Client: A tyrosine on a target loop meets both helices of my minibinder. The target is Alpha N-terminal protein methyltransferase 1 from Chelicerata, possibly just one domain.

Target sequence: MFINGSKVTDDFYDKGANYWKTVDATIDGMLGGFAHISNIDIKGSKKFLSQFIEPLNPPDKKKVPIDHQLKSENKRRALDCGAGIGRVTKNLLLDFFHVVDLLDVNQSFLEEARNHIGPDIYDKRIGQAYCSSLHEFKPNEGIEYDVIWCQWVTGHLTDTHFIDFLLKCRQILKPDGLIIIKDNHTSSDEIDDDMNDSSVTRPHWLYKDIFTKAGLNLISEKRQYQFPKGLYPVRMFAMKAEKIELNQK

Starting binder: MKFKDDDPDPVIEALEDIADILFKLLDIFKEIKEKNGDDPDIDKIIKILEKMIDEVKAIIEEIEKKQQ

Predicted starting complex, target first:
């Protein structure tokens, strides 16, 4: 079994799941021992997301209490894919979206998310918590997203399942919604396998190839800065669904 | 988050080191401004550092495009 020229063993998903069962439900566990970079990560993500979406209470405008906004019919919703204990949801997505749904394969992480986010905020602003792998994910009918955020999770998917997942994401995007991926990439043109956690690090060109095959238009990409030396580069990608417009009525 | 297993471009690594230094300097002057209040000289330094950071980022991106 191969992921675009890289060998993938038959136990790829089993090994990945087993690895994450051994990981503590903490910020440090979510970041592979790099808890100290969480603020830098969130700052980079916030600047990137701000290109497309204004935060719910922008600093240059009159503050509207969130409880008041939650009564509005025009609520913004995001999906946090590979949410873990909700680090990105708590520190980023809840600043931009009224409601956030969580998707993670690890039930114990999702159970910890209520504690990590805070029960009062969680009960008001976390909608669905899906315990599922990305490749088997089946969203509830009638729910659509303004943003689908996938961070440090795509390396656990085969290329085929990555494309299939993105095609599924397209079906549940609101009009003009975005899919945002923030993940490692190799500095070379090569795929790197990590046999310890059963994941792959993809080259930059392969992400773009996958996005094209999933019918996505890349509208922006940015490199994350200020991370410790010795790590793979991290890049943020923003995509919109490719529209099939026929010049006819 | 992962330690890389590939050989990084030494020019890009040097530019990332420069960006890291500029970010640290920017943080220092932002803290001075927050503590001491508005100062036109501090504001000017912050703007220069921000511009230098943007120029370093642009060079990194230009190099990366040539490698694609």

Consultant: That is the target's Tyr225. The binder's N-terminal loop also makes contact, with Met1 among hydrophobic target residues and Lys2 beside the target's Asp194 and Asp197. Every structure and outcome here is computed, with nothing measured.

Client: What does the edit E16I do in the first helix?

Consultant: It gives a better predicted binder and becomes the baseline. Glutamate forms a salt bridge with the target's Arg223, whereas isoleucine rests against that residue, perhaps suiting the arginine's hydrocarbon stem. Binder Ile60 loses contact with that arginine, while Gln68 gains a hydrogen bond to target Lys208.

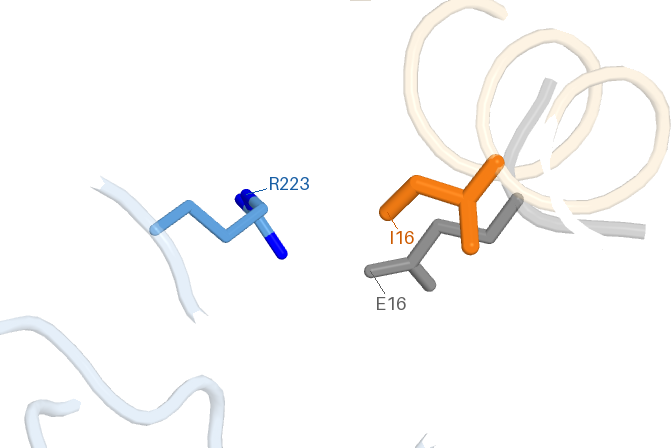
E16I beside target Arg223, with the old side chain gray, the new one orange and the target blue. Only one of the repeated predictions is pictured each time, with dashes for its possible hydrogen bonds; the text counts only contacts that most of the models share.

Client: And D6Y, in the N-terminal loop?

Consultant: That is a poorer predicted binder. Tyrosine keeps the hydrogen bonds to the target backbone at Ser187 and Ser188, adds another to Ser187 and removes a negative charge near target Asp192. These contacts don't explain the decline.

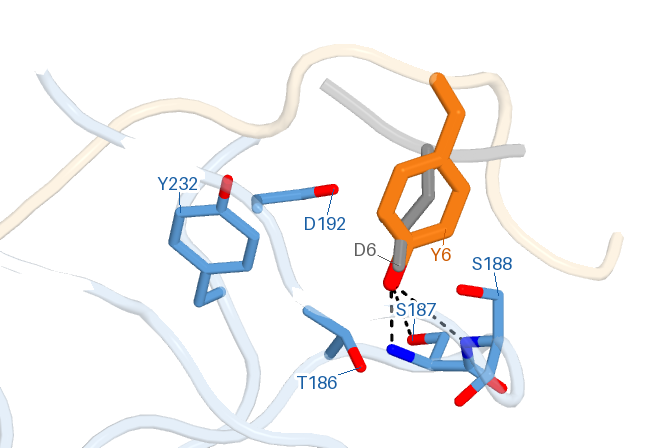
D6Y with target Ser187, Ser188 and Asp192.

Client: What about M1F, K4W and E64R together?

Consultant: The result is a far poorer predicted binder, with no reliable placement. In the baseline, Met1 nestles among target Phe34, Ile37 and Trp152, Lys4 lies along target Gly230 to Tyr232, and Glu64 pairs with target Arg223 and Arg235. Crowding by the rings or repulsion from the reversed charge could be responsible.

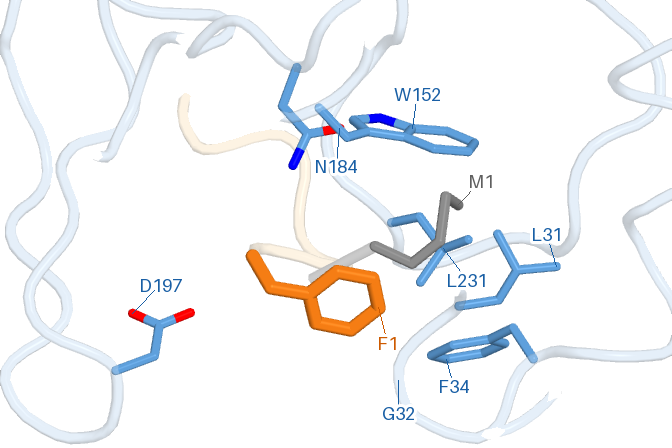
M1F laid onto the earlier pose, near target Leu31, Phe34 and Trp152.

Client: How do the loop edits F3P and D7K fare?

Consultant: Predicted binding is about the same, so the baseline stays. Phe3 sits against target Phe34, Gly230 and Leu231, while proline only grazes that area. Lys7 brushes target Ser187, where Asp7 has no lasting contact.

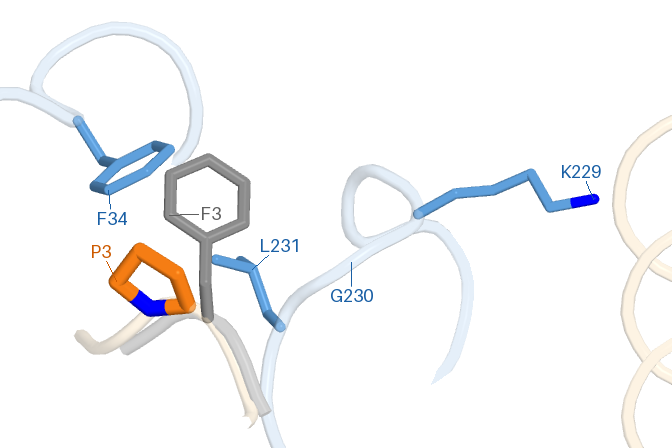
F3P with target Phe34, Gly230 and Leu231.

Client: And E61D, in the second helix?

Consultant: It is a comparable predicted binder and isn't kept. The shorter acid loses a salt bridge to target Lys222 and just skims Tyr225, suggesting that bridge is dispensable.

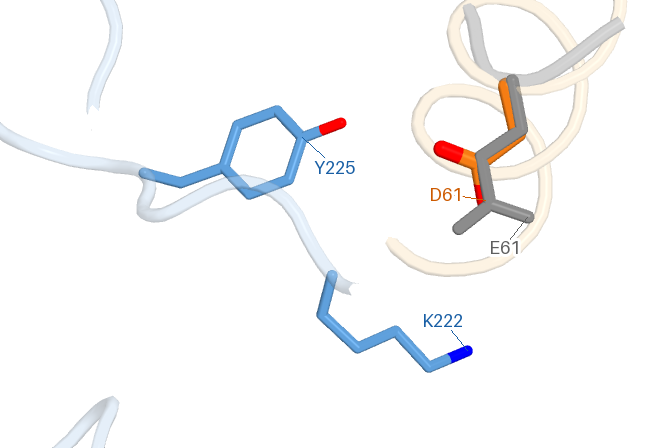
E61D with target Lys222 and Tyr225.

Client: What happens with K57L, one turn earlier?

Consultant: It makes a poorer predicted binder. Leucine lies against target Tyr225 as lysine does, and removes a positive charge near target Lys47. That looks helpful, so the contacts leave this outcome unexplained.

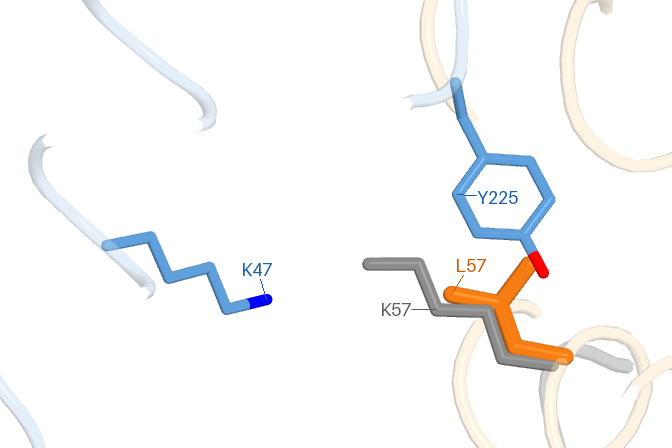
K57L with target Lys47 and Tyr225.

Client: This round combines P8K, I60L and Q68M.

Consultant: Together they yield a poorer predicted binder. Binder position 8 stays peripheral, and Leu60 keeps isoleucine's contact with target Tyr225. At the binder's tail, methionine loses glutamine's hydrogen bonds to target His204 and Lys208, a possible cost that this round cannot isolate.

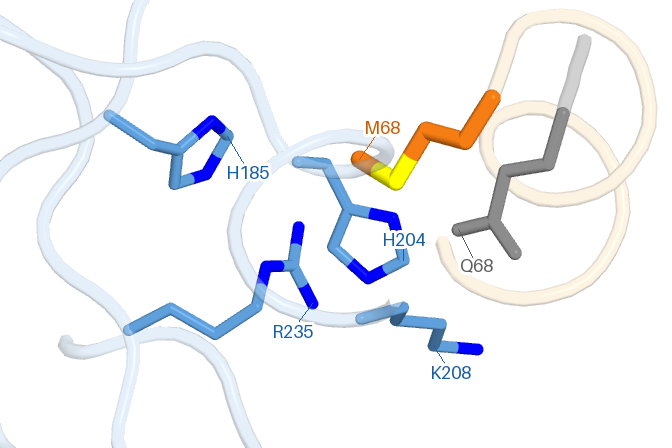
Q68M with target His204 and Lys208.

Client: What of F23Y with E61K, one in each helix?

Consultant: This is a far poorer predicted binder, and its pose is uncertain. Baseline Phe23 leans on target Tyr225 and Gln226, and Glu61 pairs with target Lys222. Putting lysine opposite that basic surface may cause repulsion, though the added hydroxyl could also matter.

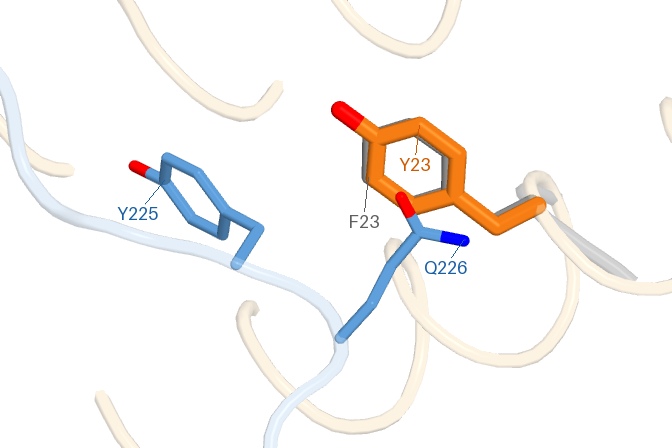
F23Y laid onto the earlier pose, with target Tyr225 and Gln226.

Client: And K4E, D6Y and K57A?

Consultant: They produce a better predicted binder, and all three enter the baseline. Glu4 keeps lysine's backbone hydrogen bond to target Gly230 and adds hydrogen bonds to Ser187, despite the target's nearby Asp192. Tyr6 lies against target Ser187 and Ser188 without aspartate's hydrogen bonds, and Ala57 largely withdraws from target Tyr225. Binder Ala19 now meets that ring, and Asp20 bonds to the target backbone at Gln226. Since D6Y alone is unfavorable, its companions may offset or alter its effect.

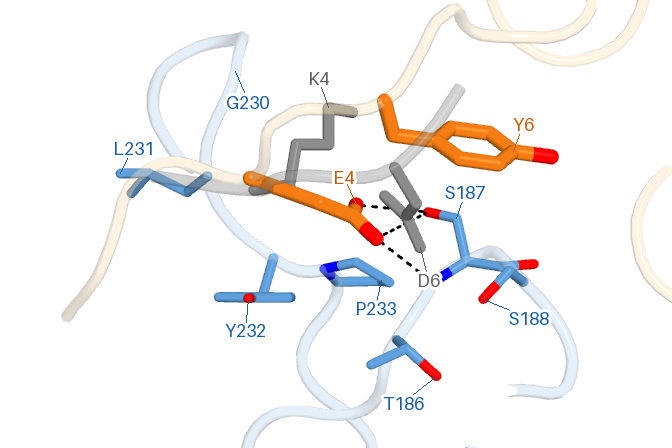
K4E and D6Y with target Ser187, Ser188, Gly230 and Tyr232.

Client: What do F3L, E4D and Y6M do to that loop?

Consultant: They leave a far poorer predicted binder. Leu3 loses target Phe34 and Gly230, Asp4 loses the bond to the target's Ser187 backbone, and Met6 retains only target Ser188. The smaller side chains may fit less closely, but the blame can't be apportioned.

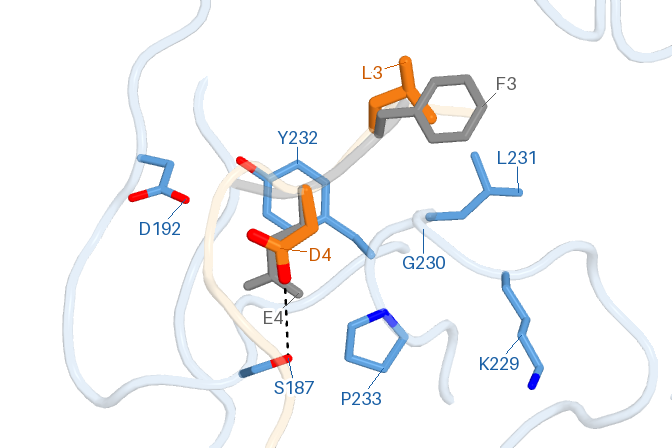
E4D and F3L with target Ser187, Gly230 and Leu231.

Client: How about D27Y, in the first helix?

Consultant: That single edit gives a far poorer predicted binder, which cannot be placed with confidence. Asp27 only brushes target Lys43 and Gln226, so its contacts reveal little. Its charge may complement the lysine, or a ring may not fit.

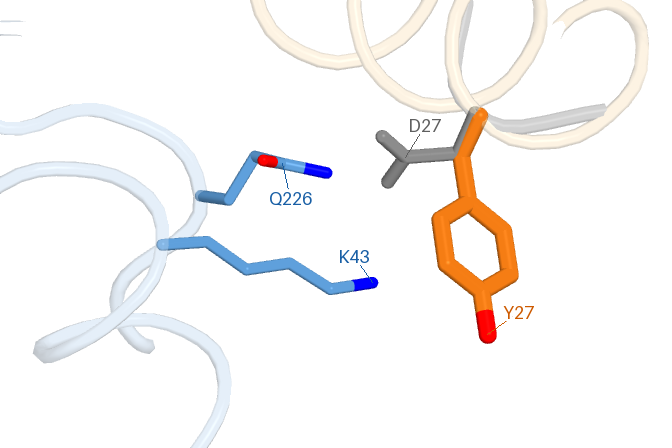
D27Y laid onto the earlier pose, with target Lys43 and Gln226.

Client: And K2F with E4D?

Consultant: The pair makes a far poorer predicted binder. Phenylalanine keeps the backbone bond to target Tyr232 but forfeits lysine's salt bridges to Asp194 and Asp197 and its hydrogen bond to Ser199. That acidic patch probably favors a cation, although Asp4 also loses contacts with target Ser187.

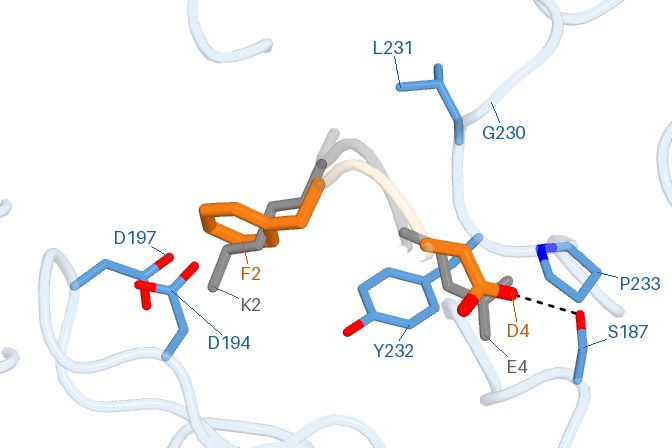
K2F and E4D with target Ser187, Asp194 and Asp197.

Client: What about D43N, in the binder's second helix?

Consultant: Predicted binding is essentially unchanged, and the baseline stands. Neither side chain makes lasting contact with the target.

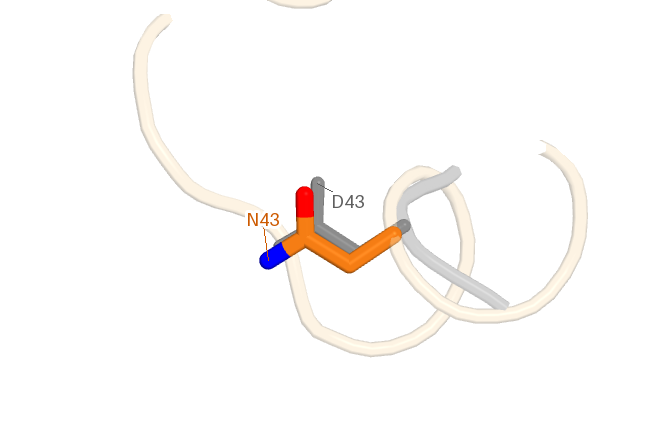
D43N, with no target residue close enough to draw.

Client: And K30E with E61D?

Consultant: This is a better predicted binder, and both edits carry forward. Glu30, in the first helix, replaces a like-charge encounter with target Lys47 by a salt bridge. Asp61 keeps the bridge that glutamate makes to target Arg235 in this baseline. Binder Asp54 also pairs with target Lys222, and Met1 reaches target Leu31. The charge reversal is a plausible cause, but E61D's neutral result comes from a different baseline, so the credit stays open.

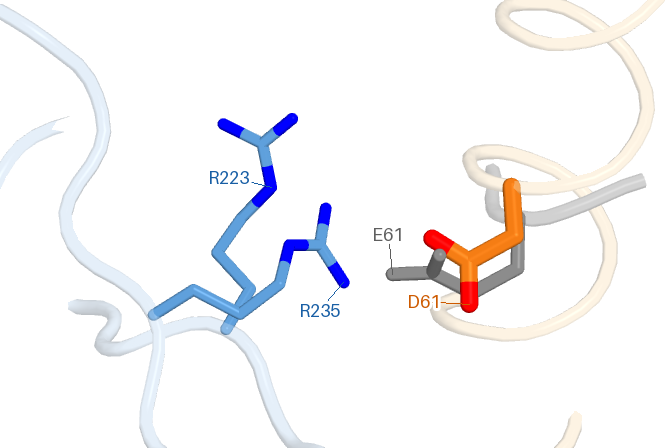
E61D with target Arg223 and Arg235.

Client: What does A19D do in the first helix?

Consultant: It gives a poorer predicted binder. Aspartate keeps alanine's contact with target Tyr225 and adds a hydrogen bond to it. Partly burying a charge there may cost more than the bond repays.

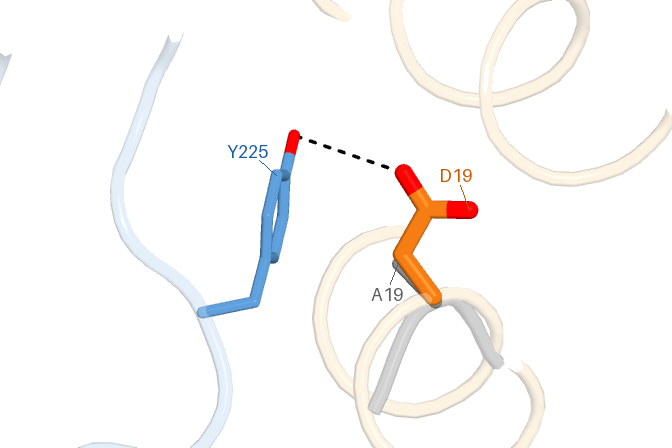
A19D with target Tyr225.

Client: How about K2R and E13Y?

Consultant: A poorer predicted binder results. Arginine preserves lysine's bonds to target Asp194, Asp197 and Ser199. Where Glu13 only grazes target Lys229, tyrosine settles against it and bonds to the target backbone at Gly230. Nothing in those contacts accounts for the loss.

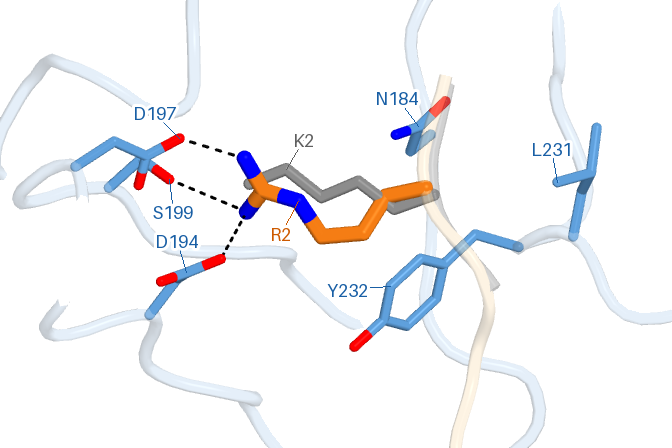
K2R with target Asp194, Asp197 and Ser199.

Client: And F23Y with I59K?

Consultant: It is a similar predicted binder, so neither edit stays. Tyrosine matches phenylalanine's contacts with target Lys47, Tyr225 and Gln226, and binder position 59 remains off the interface. This tolerance hints that E61K is the problem in the earlier pairing, though the baselines differ.

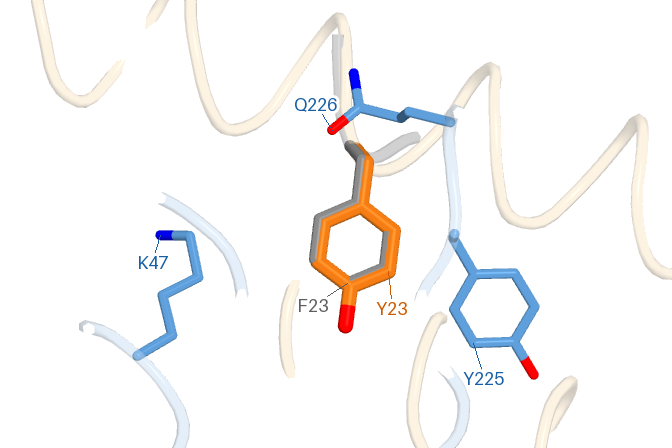
F23Y with target Lys47, Tyr225 and Gln226.

Client: What about P8I, in the loop?

Consultant: Predicted binding holds about level, and the edit isn't adopted. Neither proline nor isoleucine engages the target steadily.

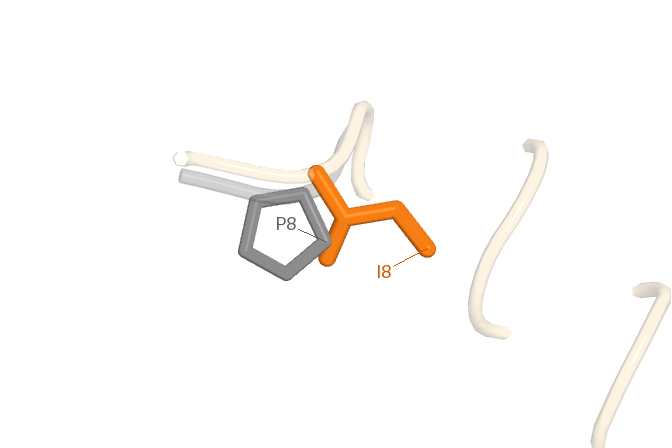
P8I, with no target residue close enough to draw.

Client: Which design is best overall?

Consultant: The one carrying K4E, D6Y, E16I, K30E, K57A and E61D. It is a far better predicted binder than the start, with a confidently modelled interface.

Its sequence: MKFEDYDPDPVIEALIDIADILFKLLDIFEEIKEKNGDDPDIDKIIKILEKMIDEVAAIIDEIEKKQQ

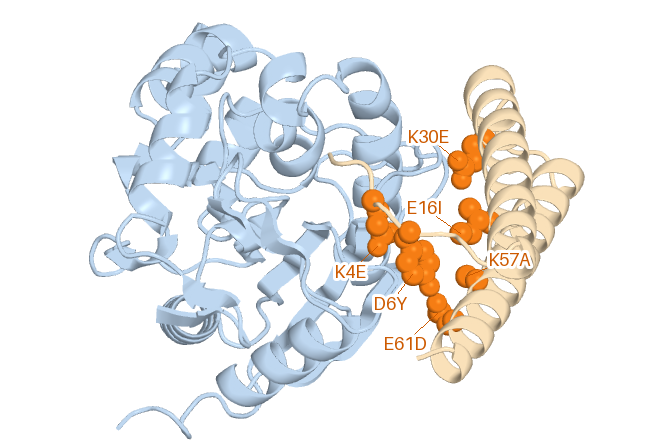
The final complex, with the target pale blue, the binder pale orange and changed side chains as orange spheres.

Client: So what does this target want from a binder?

Consultant: The predictions favor an N-terminal loop with Met1 in the hydrophobic pocket, Lys2 at target Asp194 and Asp197, and Glu4 reaching target Ser187, braced by backbone bonds to the target's Gly230 and Tyr232. Binder Phe3 and Tyr6 add packing, though neither is shown to be essential.

On the helices, they favor uncharged side chains at binder positions 16, 19, 23 and 60, around target Tyr225. Acids at binder positions 17, 27, 30, 54, 61 and 64 surround that patch, facing the target's lysines and arginines.

They disfavor aspartate at binder position 19, tyrosine at 27 and leucine at 57. Less certainly, because the edits come in combinations, they also argue against replacing Met1 or Lys2, shortening Glu4, or putting positive charge at 61 or 64.